The starting design is an 80-residue minibinder that rests two helices against the strands and loops of a bacterial bleomycin resistance protein.

Target sequence: MERVVPVLQIDDYQQACDFYVKGLGFSIEFEHRHEPGFPVFLGIRKGDLYFHLSEHGKGHVGTEVYVFVDDIQAWYERCQANGIATETPPEPKPWGNTDMPLKDPFRNLLRFSQTGTHEGQNTPNKDA

Starting binder: GVTMKELLSSKELFVIDDLLDAEYGGDEEAKERLAAVSEEEIDEILDGLEILAENADNEDQAEFYQMLYRLLSAYQAARQ

A model of the two together, with the target as the first chain:
Amino acid sequence: MERVVPVLQIDDYQQACDFYVKGLGFSIEFEHRHEPGFPVFLGIRKGDLYFHLSEHGKGHVGTEVYVFVDDIQAWYERCQANGIATETPPEPKPWGNTDMPLKDPFRNLLRFSQTGTHEGQNTPNKDA
Amino acid sequence: GVTMKELLSSKELFVIDDLLDAEYGGDEEAKERLAAVSEEEIDEILDGLEILAENADNEDQAEFYQMLYRLLSAYQAARQ
């Protein structure tokens, strides 16, 4: 089965865990670290959402990913409860999606999106 | 399950770190250190990665070990 696994650069293991695991509810599927003080490489998962987080590498400018979710309001409420500031609250878009951009502490942008939350402008009639 | 620290020496774990630094950062010093690793040591690490993949705790971890195996194999082949 074809899929994509984004690799997001991180700068600090504890900050990454605070944001992705405690804050967003991901679980760590594997963790590679030679010894304390060495770069970590993580696989994190929440349902079908799966990322690699890497302290390895240099010169990254940050990564933007589109993240389709089933319940964007629930994601927003989790962020609020855990003190994670989103760029906007969930915002309806002209094409019928509701989007919520979220920056992590490492210059990565997670653009959460729920499709079909309202009728879009110029959207084809879906009952035809 | 079986961990990398249980199967690989500290020196072999440094090879894995160099592999990740080379692959995800284009680290030229890491590439140079990889080029100096003996064929015998590479083969030992590959054998260990196979065991780790077969004994991984979940599919995501197994896939990570397989990825490392393929990356290291490619570096070995490129030296030929």
């Amino acid at each position: 089965m074809e899929r994509v696994v984004p690799v997001l650069q991180i700068d600090d293991y504890q900050q990454a865990c605070d944001f992705y695991v405690k804050g967003l509810g991901f679980s760590i599927e594997f963790e590679h670290r030679h010894e304390p003080g060495f770069p970590v490489f993580l696989g994190i998962r929440k349902g079908d959402l799966y990322f690699h987080l890497s302290e390895h590498g240099k010169g990254h400018v940050g990564t933007e990913v589109y993240v389709f979710v089933d319940d964007i309001q629930a994601w927003y409420e989790r962020c609020q409860a855990n003190g994670i500031a989103t760029e906007t609250p969930p915002e309806p878009k002209p094409w019928g999606n509701t989007d919520m951009p979220l920056k992590d502490p490492f210059r990565n942008l997670l653009r959460f999106s729920q499709t079909g939350t309202h009728e879009g402008q110029n959207t084809p009639n879906k009952d035809a | 399950g079986v961990t990398m620290k249980e199967l690989l020496s500290s020196k072999e774990l440094f090879v894995i770190d160099d592999l990740l630094d080379a692959e995800y950062g284009g680290d030229e010093e890491a590439k140079e250190r990889l080029a100096a690793v003996s064929e015998e040591e590479i083969d030992e690490i590959l054998d260990g990665l196979e065991i780790l993949a077969e004994n991984a705790d979940n599919e995501d971890q197994a896939e990570f070990y397989q990825m490392l195996y393929r990356l290291l194999s490619a570096y070995q082949a490129a030296r030929q």

The binder's first helix lies along the target's His32, His34, Phe38, Phe41 and His56, while its fourth helix covers the target's strands around Glu29, Phe30 and Tyr50. Nobody has measured binding here; every structure and outcome is a computer prediction.

Does mutating the binder's aspartate 21 to glutamine and phenylalanine 64 to leucine hurt binding? Yes, predicted binding suffers badly, and the start remains the running best. Asp21 hydrogen-bonds to target His56, and Phe64 nestles against target Phe30, His32 and Phe41. The variant cannot be placed reliably on the target, and neither mutation can be blamed alone.

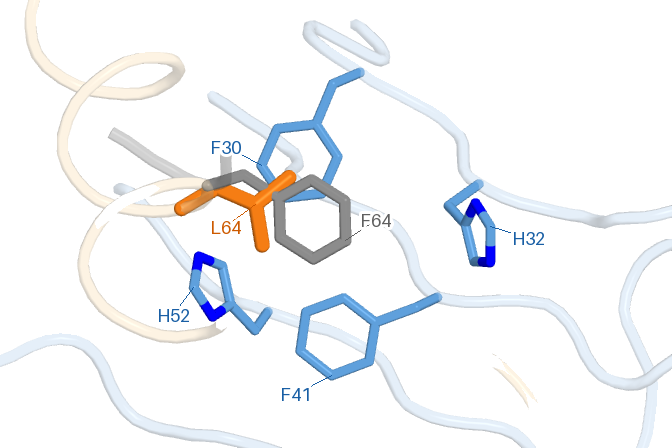
Phenylalanine 64 to leucine, with the old side chain gray, the new one orange, and target Phe30, His32, Phe41 and His52 blue. Each close-up shows one of several predicted models, with close polar atoms joined by dashes; the text counts only contacts that most of the models share.

Does aspartate 60 to alanine make the binder stickier? No, it is modelled as about equally sticky, so aspartate stays. Alanine still touches target Glu29 and Tyr50, but gives up both a salt bridge to target Arg45 and a like-charge encounter with Glu29. The two effects may cancel.

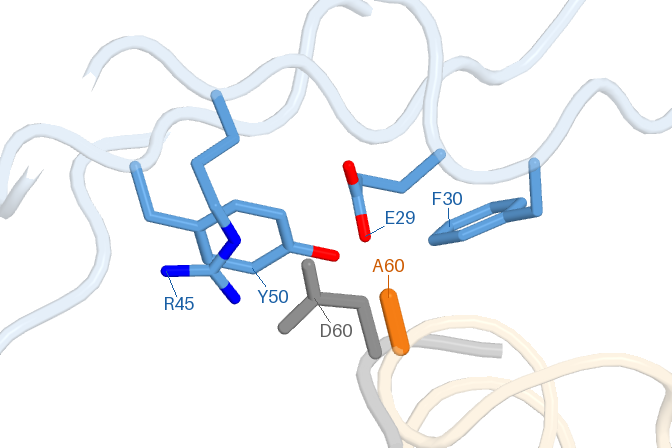
Aspartate 60 to alanine, beside target Glu29, Arg45 and Tyr50.

Is aspartate 60 to tyrosine a gain or a loss? It is a predicted gain and becomes the running best. Tyrosine lies against target Glu29, Arg45 and Tyr50, and binder Asn58 adds a hydrogen bond to Glu29. The ring probably relieves the repulsion while, unlike alanine, still reaching Arg45.

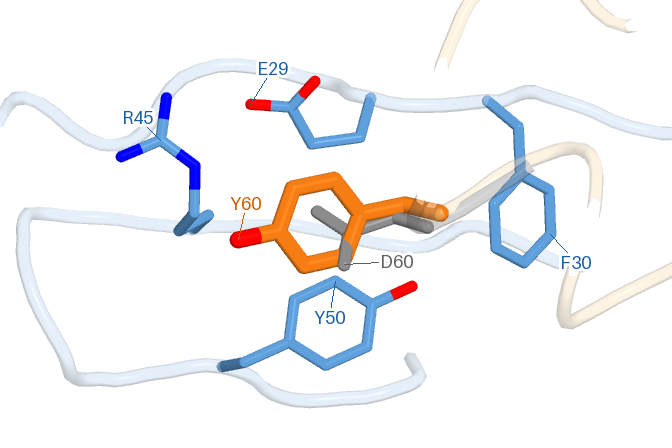
Aspartate 60 to tyrosine, beside target Glu29, Arg45 and Tyr50.

Were the binder to carry aspartate 21 to methionine, how would it fare? It is expected to beat the running best, and the mutation is kept. This first-helix position loses its hydrogen bond to target His56 but stays against that ring and reaches target Lys58. A long nonpolar side chain may suit the ring and the lysine's hydrocarbon stem.

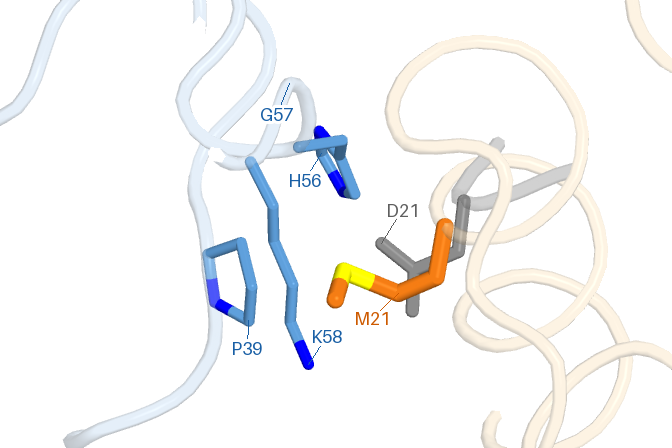
Aspartate 21 to methionine, near target Pro39, His56 and Lys58.

How does methionine 4 to glutamine rate? It is most likely neutral, by prediction, and methionine stays. This binder loop residue trades packing against target His32 for a hydrogen bond to it, apparently an even exchange.

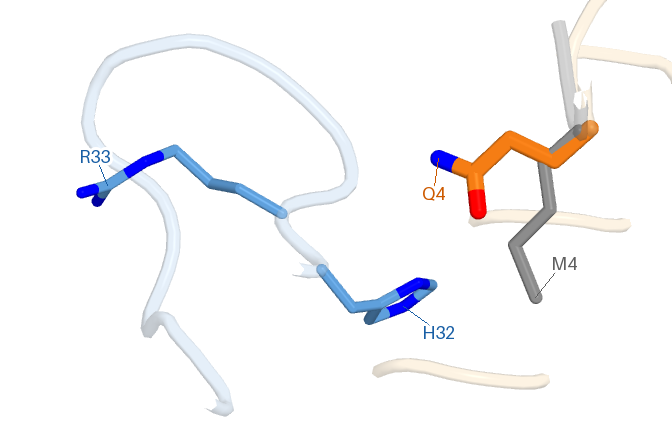
Methionine 4 to glutamine, near target His32 and Arg33.

Does aspartate 17 to tryptophan improve recognition of the target? No, computed recognition worsens sharply, and the variant is dropped. In the running best, Asp17 on the first helix touches target Phe38; tryptophan touches both Phe38 and neighbouring Pro39. These contacts do not explain the loss.

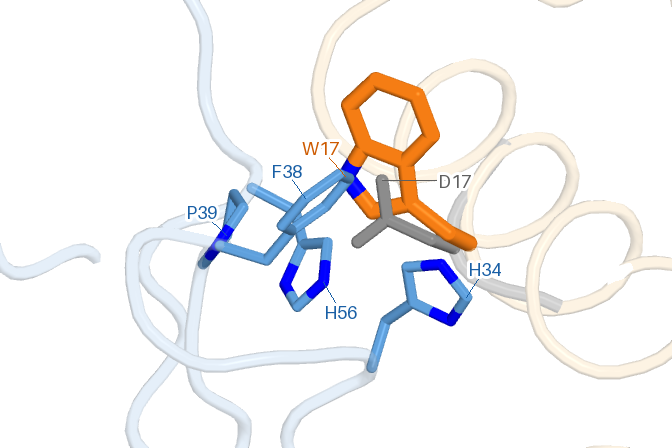
Aspartate 17 to tryptophan, among target His34, Phe38, Pro39 and His56.

Does phenylalanine 64 to isoleucine hurt binding? Yes, modelled binding suffers greatly, so phenylalanine stays. Isoleucine keeps target Phe30 and Phe41 but exchanges His32 for His52. Elsewhere, hydrogen bonds form to target His34, while binder Gly25 and Asn58 lose theirs to the target backbone. A branched side chain in place of the flat ring may shift how the binder sits.

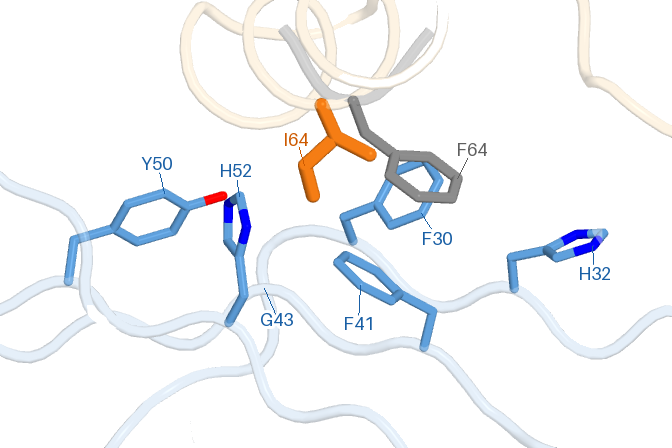
Phenylalanine 64 to isoleucine, among target Phe30, His32, Phe41 and His52.

Is tyrosine 60 to threonine a gain or a loss? It is a large predicted loss and is not kept. Tyrosine spans target Glu29, Arg45 and Tyr50, which threonine may be too short to do. The variant has no dependable bound arrangement against which to check that idea.

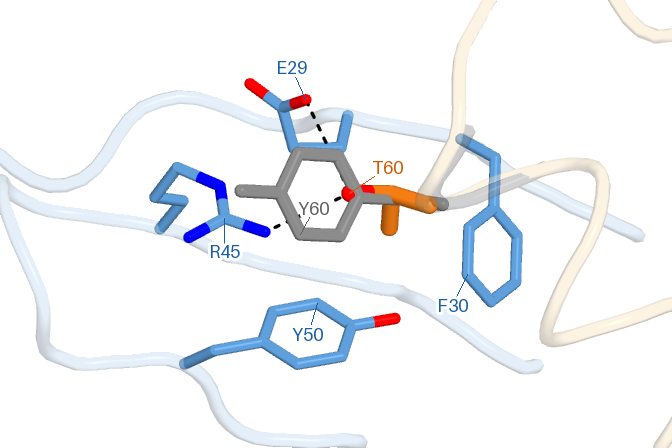
Tyrosine 60 to threonine, beside target Glu29, Arg45 and Tyr50.

How would the binder fare with tyrosine 60 to lysine? It is expected to do far worse than the running best, which stands. Lysine could in principle pair with target Glu29, but it lacks the ring and might be repelled by target Arg45. Its actual contacts are unknown, since the binder's placement is uncertain.

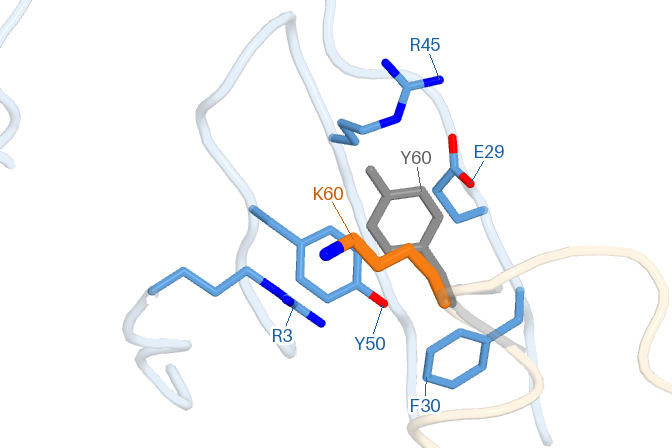
Tyrosine 60 to lysine, beside target Arg3, Glu29, Arg45 and Tyr50.

How does tyrosine 60 to leucine rate? It is computed to be very harmful, so tyrosine stays. Leucine retains target Glu29 and Tyr50 and adds Val5, Phe30, Gly43 and Ile44, while binder Glu59 gains a salt bridge to target Arg3. Contact with target Arg45 disappears, however, and the new neighbours seemingly cannot replace a ring lying against that arginine.

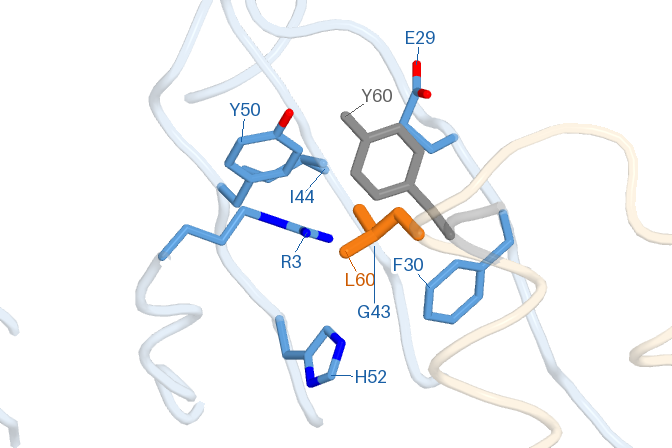
Tyrosine 60 to leucine, among target Glu29, Phe30, Gly43, Ile44 and Tyr50.

Does leucine 20 to valine improve recognition? No, predicted recognition is much worse, and leucine stays. Both reach target Phe41 and His56 from the first helix, but with valine, binder Tyr24 loses touch with His56. The shorter side chain, also less suited to helices, may support this patch poorly.

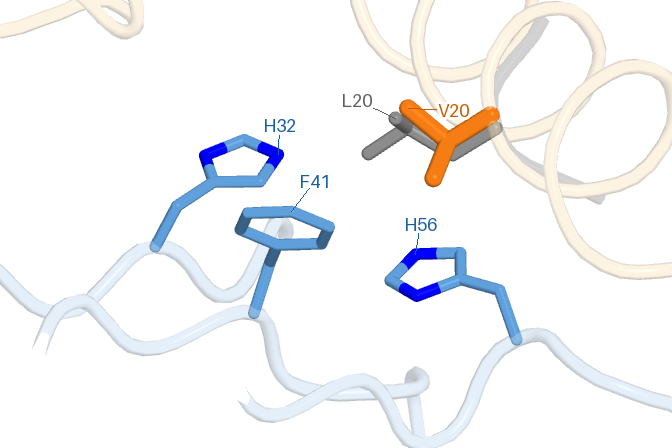
Leucine 20 to valine, near target His32, Phe41 and His56.

Does tyrosine 60 to glutamine hurt binding? Yes, predicted binding falls steeply, and the running best is unchanged. Glutamine holds on to target Glu29 and Tyr50 and picks up Phe30, but misses Arg45. Polarity, it seems, is no substitute for the ring either.

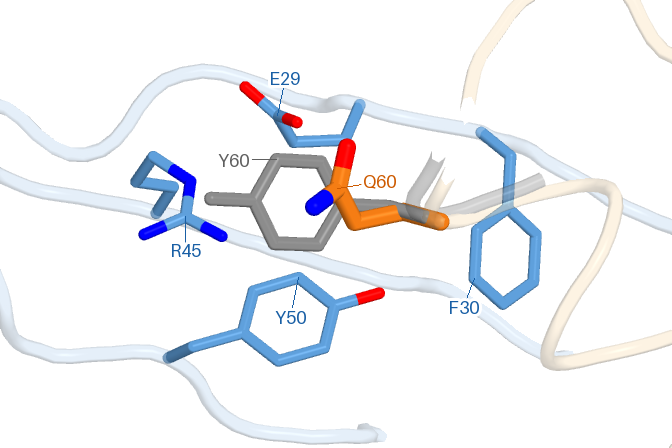
Tyrosine 60 to glutamine, beside target Glu29, Phe30, Arg45 and Tyr50.

Does phenylalanine 64 to valine make the binder stickier? No, it is modelled as far less sticky and is set aside. Valine touches target Phe30 and Phe41 but loses His32. Despite new contacts elsewhere with target His32 and His34, binder Gly25 and Asn58 again lose their hydrogen bonds to the target backbone, suggesting that the ring helps seat the whole binder.

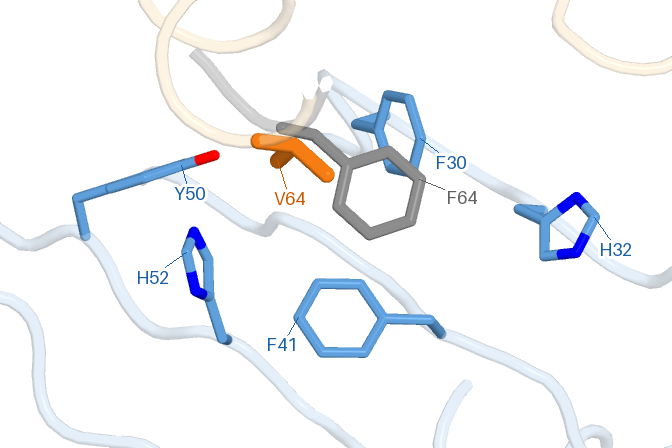
Phenylalanine 64 to valine, among target Phe30, His32 and Phe41.

Is leucine 13 to aspartate a gain or a loss? It is a predicted gain and joins the running best. Leucine simply leans on target His34 from the first helix; aspartate keeps that contact and hydrogen-bonds to both His32 and His34. Binder Lys5 also bonds to the His34 backbone, and binder Asp17 now touches that residue. The histidine pair appears to welcome a compact hydrogen-bond acceptor.

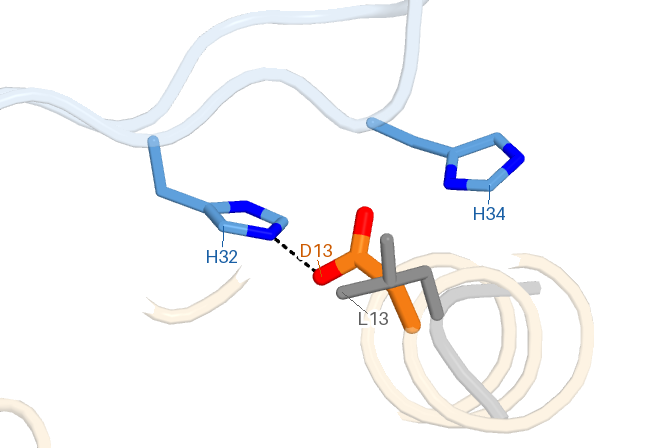
Leucine 13 to aspartate, beside target His32 and His34.

Were the binder to carry isoleucine 16 to tyrosine, how would it fare? It is expected to fall far below the running best, so isoleucine stays. Either residue touches target His32, but with tyrosine, binder Met4 leaves that histidine, Asp13 loses its hydrogen bond to it, and Lys5 loses its bond to target His34. The bulkier ring probably crowds its neighbours.

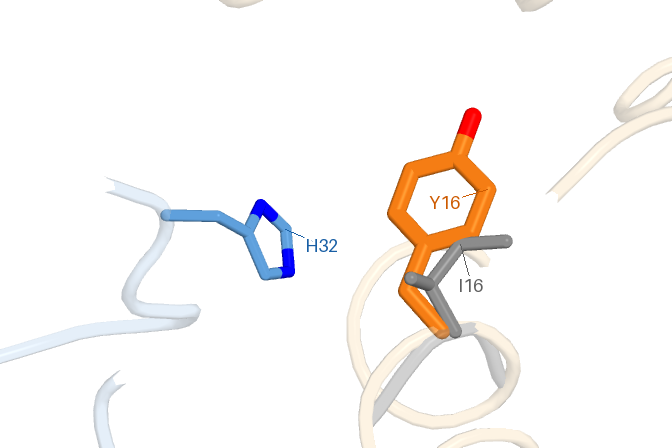
Isoleucine 16 to tyrosine, beside target His32.

How do aspartate 17 to serine and aspartate 27 to tyrosine rate together? They are predicted to be beneficial, and both are carried forward. Where Asp17 rests on target His34 and Phe38, serine only grazes the surface. In a binder loop, Asp27 has no lasting target contact, whereas tyrosine hydrogen-bonds to the backbone of target Gly57 and lies against Lys58. Binder Met21 also gains target Pro39. Either mutation, or both, could account for the improvement.

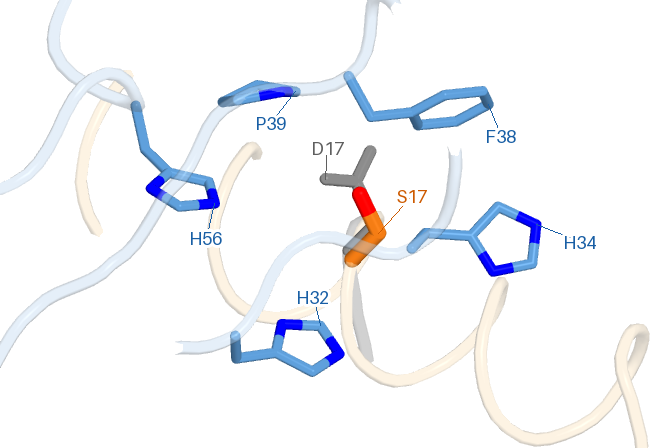
Aspartate 17 to serine, among target His32, His34, Phe38, Pro39 and His56.

Does aspartate 13 to tyrosine improve recognition? No, computed recognition worsens greatly, and aspartate stays. Tyrosine lies across target His32, Arg33 and His34 but forfeits both histidine hydrogen bonds. Binder Ser10, Met21 and Met67 also lose target Glu35, Pro39 and Phe41, respectively. Well-placed hydrogen bonds seem to matter more here than bulk.

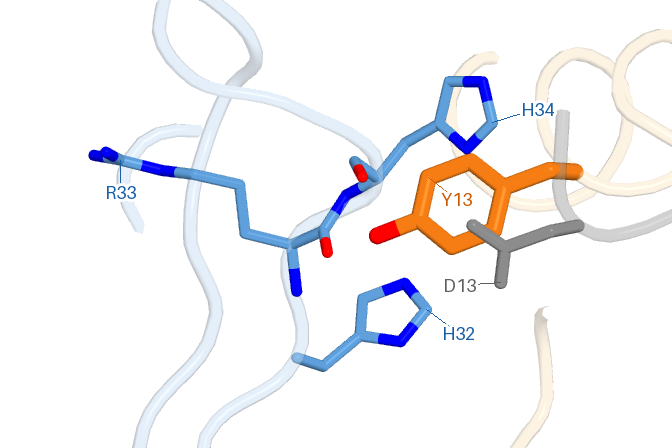
Aspartate 13 to tyrosine, beside target His32, Arg33 and His34.

The overall best design combines leucine 13 to aspartate, aspartate 17 to serine, aspartate 21 to methionine, aspartate 27 to tyrosine and aspartate 60 to tyrosine. It is predicted to bind far better than the start, with a confidently modelled interface.

Final binder: GVTMKELLSSKEDFVISDLLMAEYGGYEEAKERLAAVSEEEIDEILDGLEILAENADNEYQAEFYQMLYRLLSAYQAARQ

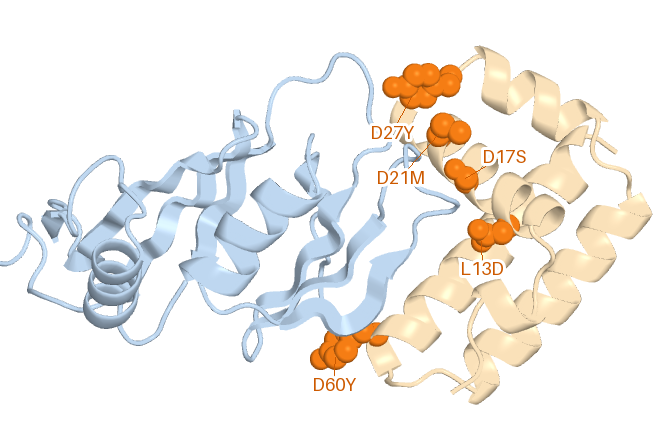
The whole final complex, with the target pale blue, the binder pale orange and the side chains that differ from the start as orange spheres.

Against the target's strands, the predictions favor aromatic rings on the binder's fourth helix: Phe64 across target Phe30, His32 and Phe41, and Tyr60 across target Glu29, Arg45 and Tyr50. On the first helix they favor a small acceptor, Asp13, for target His32 and His34, with the moderately sized Ile16 nearby. Binder Leu20 and Tyr24 cover target Phe41 and His56, and methionine is preferred to aspartate at position 21. Binder Ser17 and Tyr27 are supported only as a pair.

The predictions disfavor large rings at binder positions 13, 16 and 17, smaller branched side chains at 20 and 64, and giving up the ring at 60. Touching additional target residues is no guarantee of better predicted binding, especially when established contacts are lost in exchange.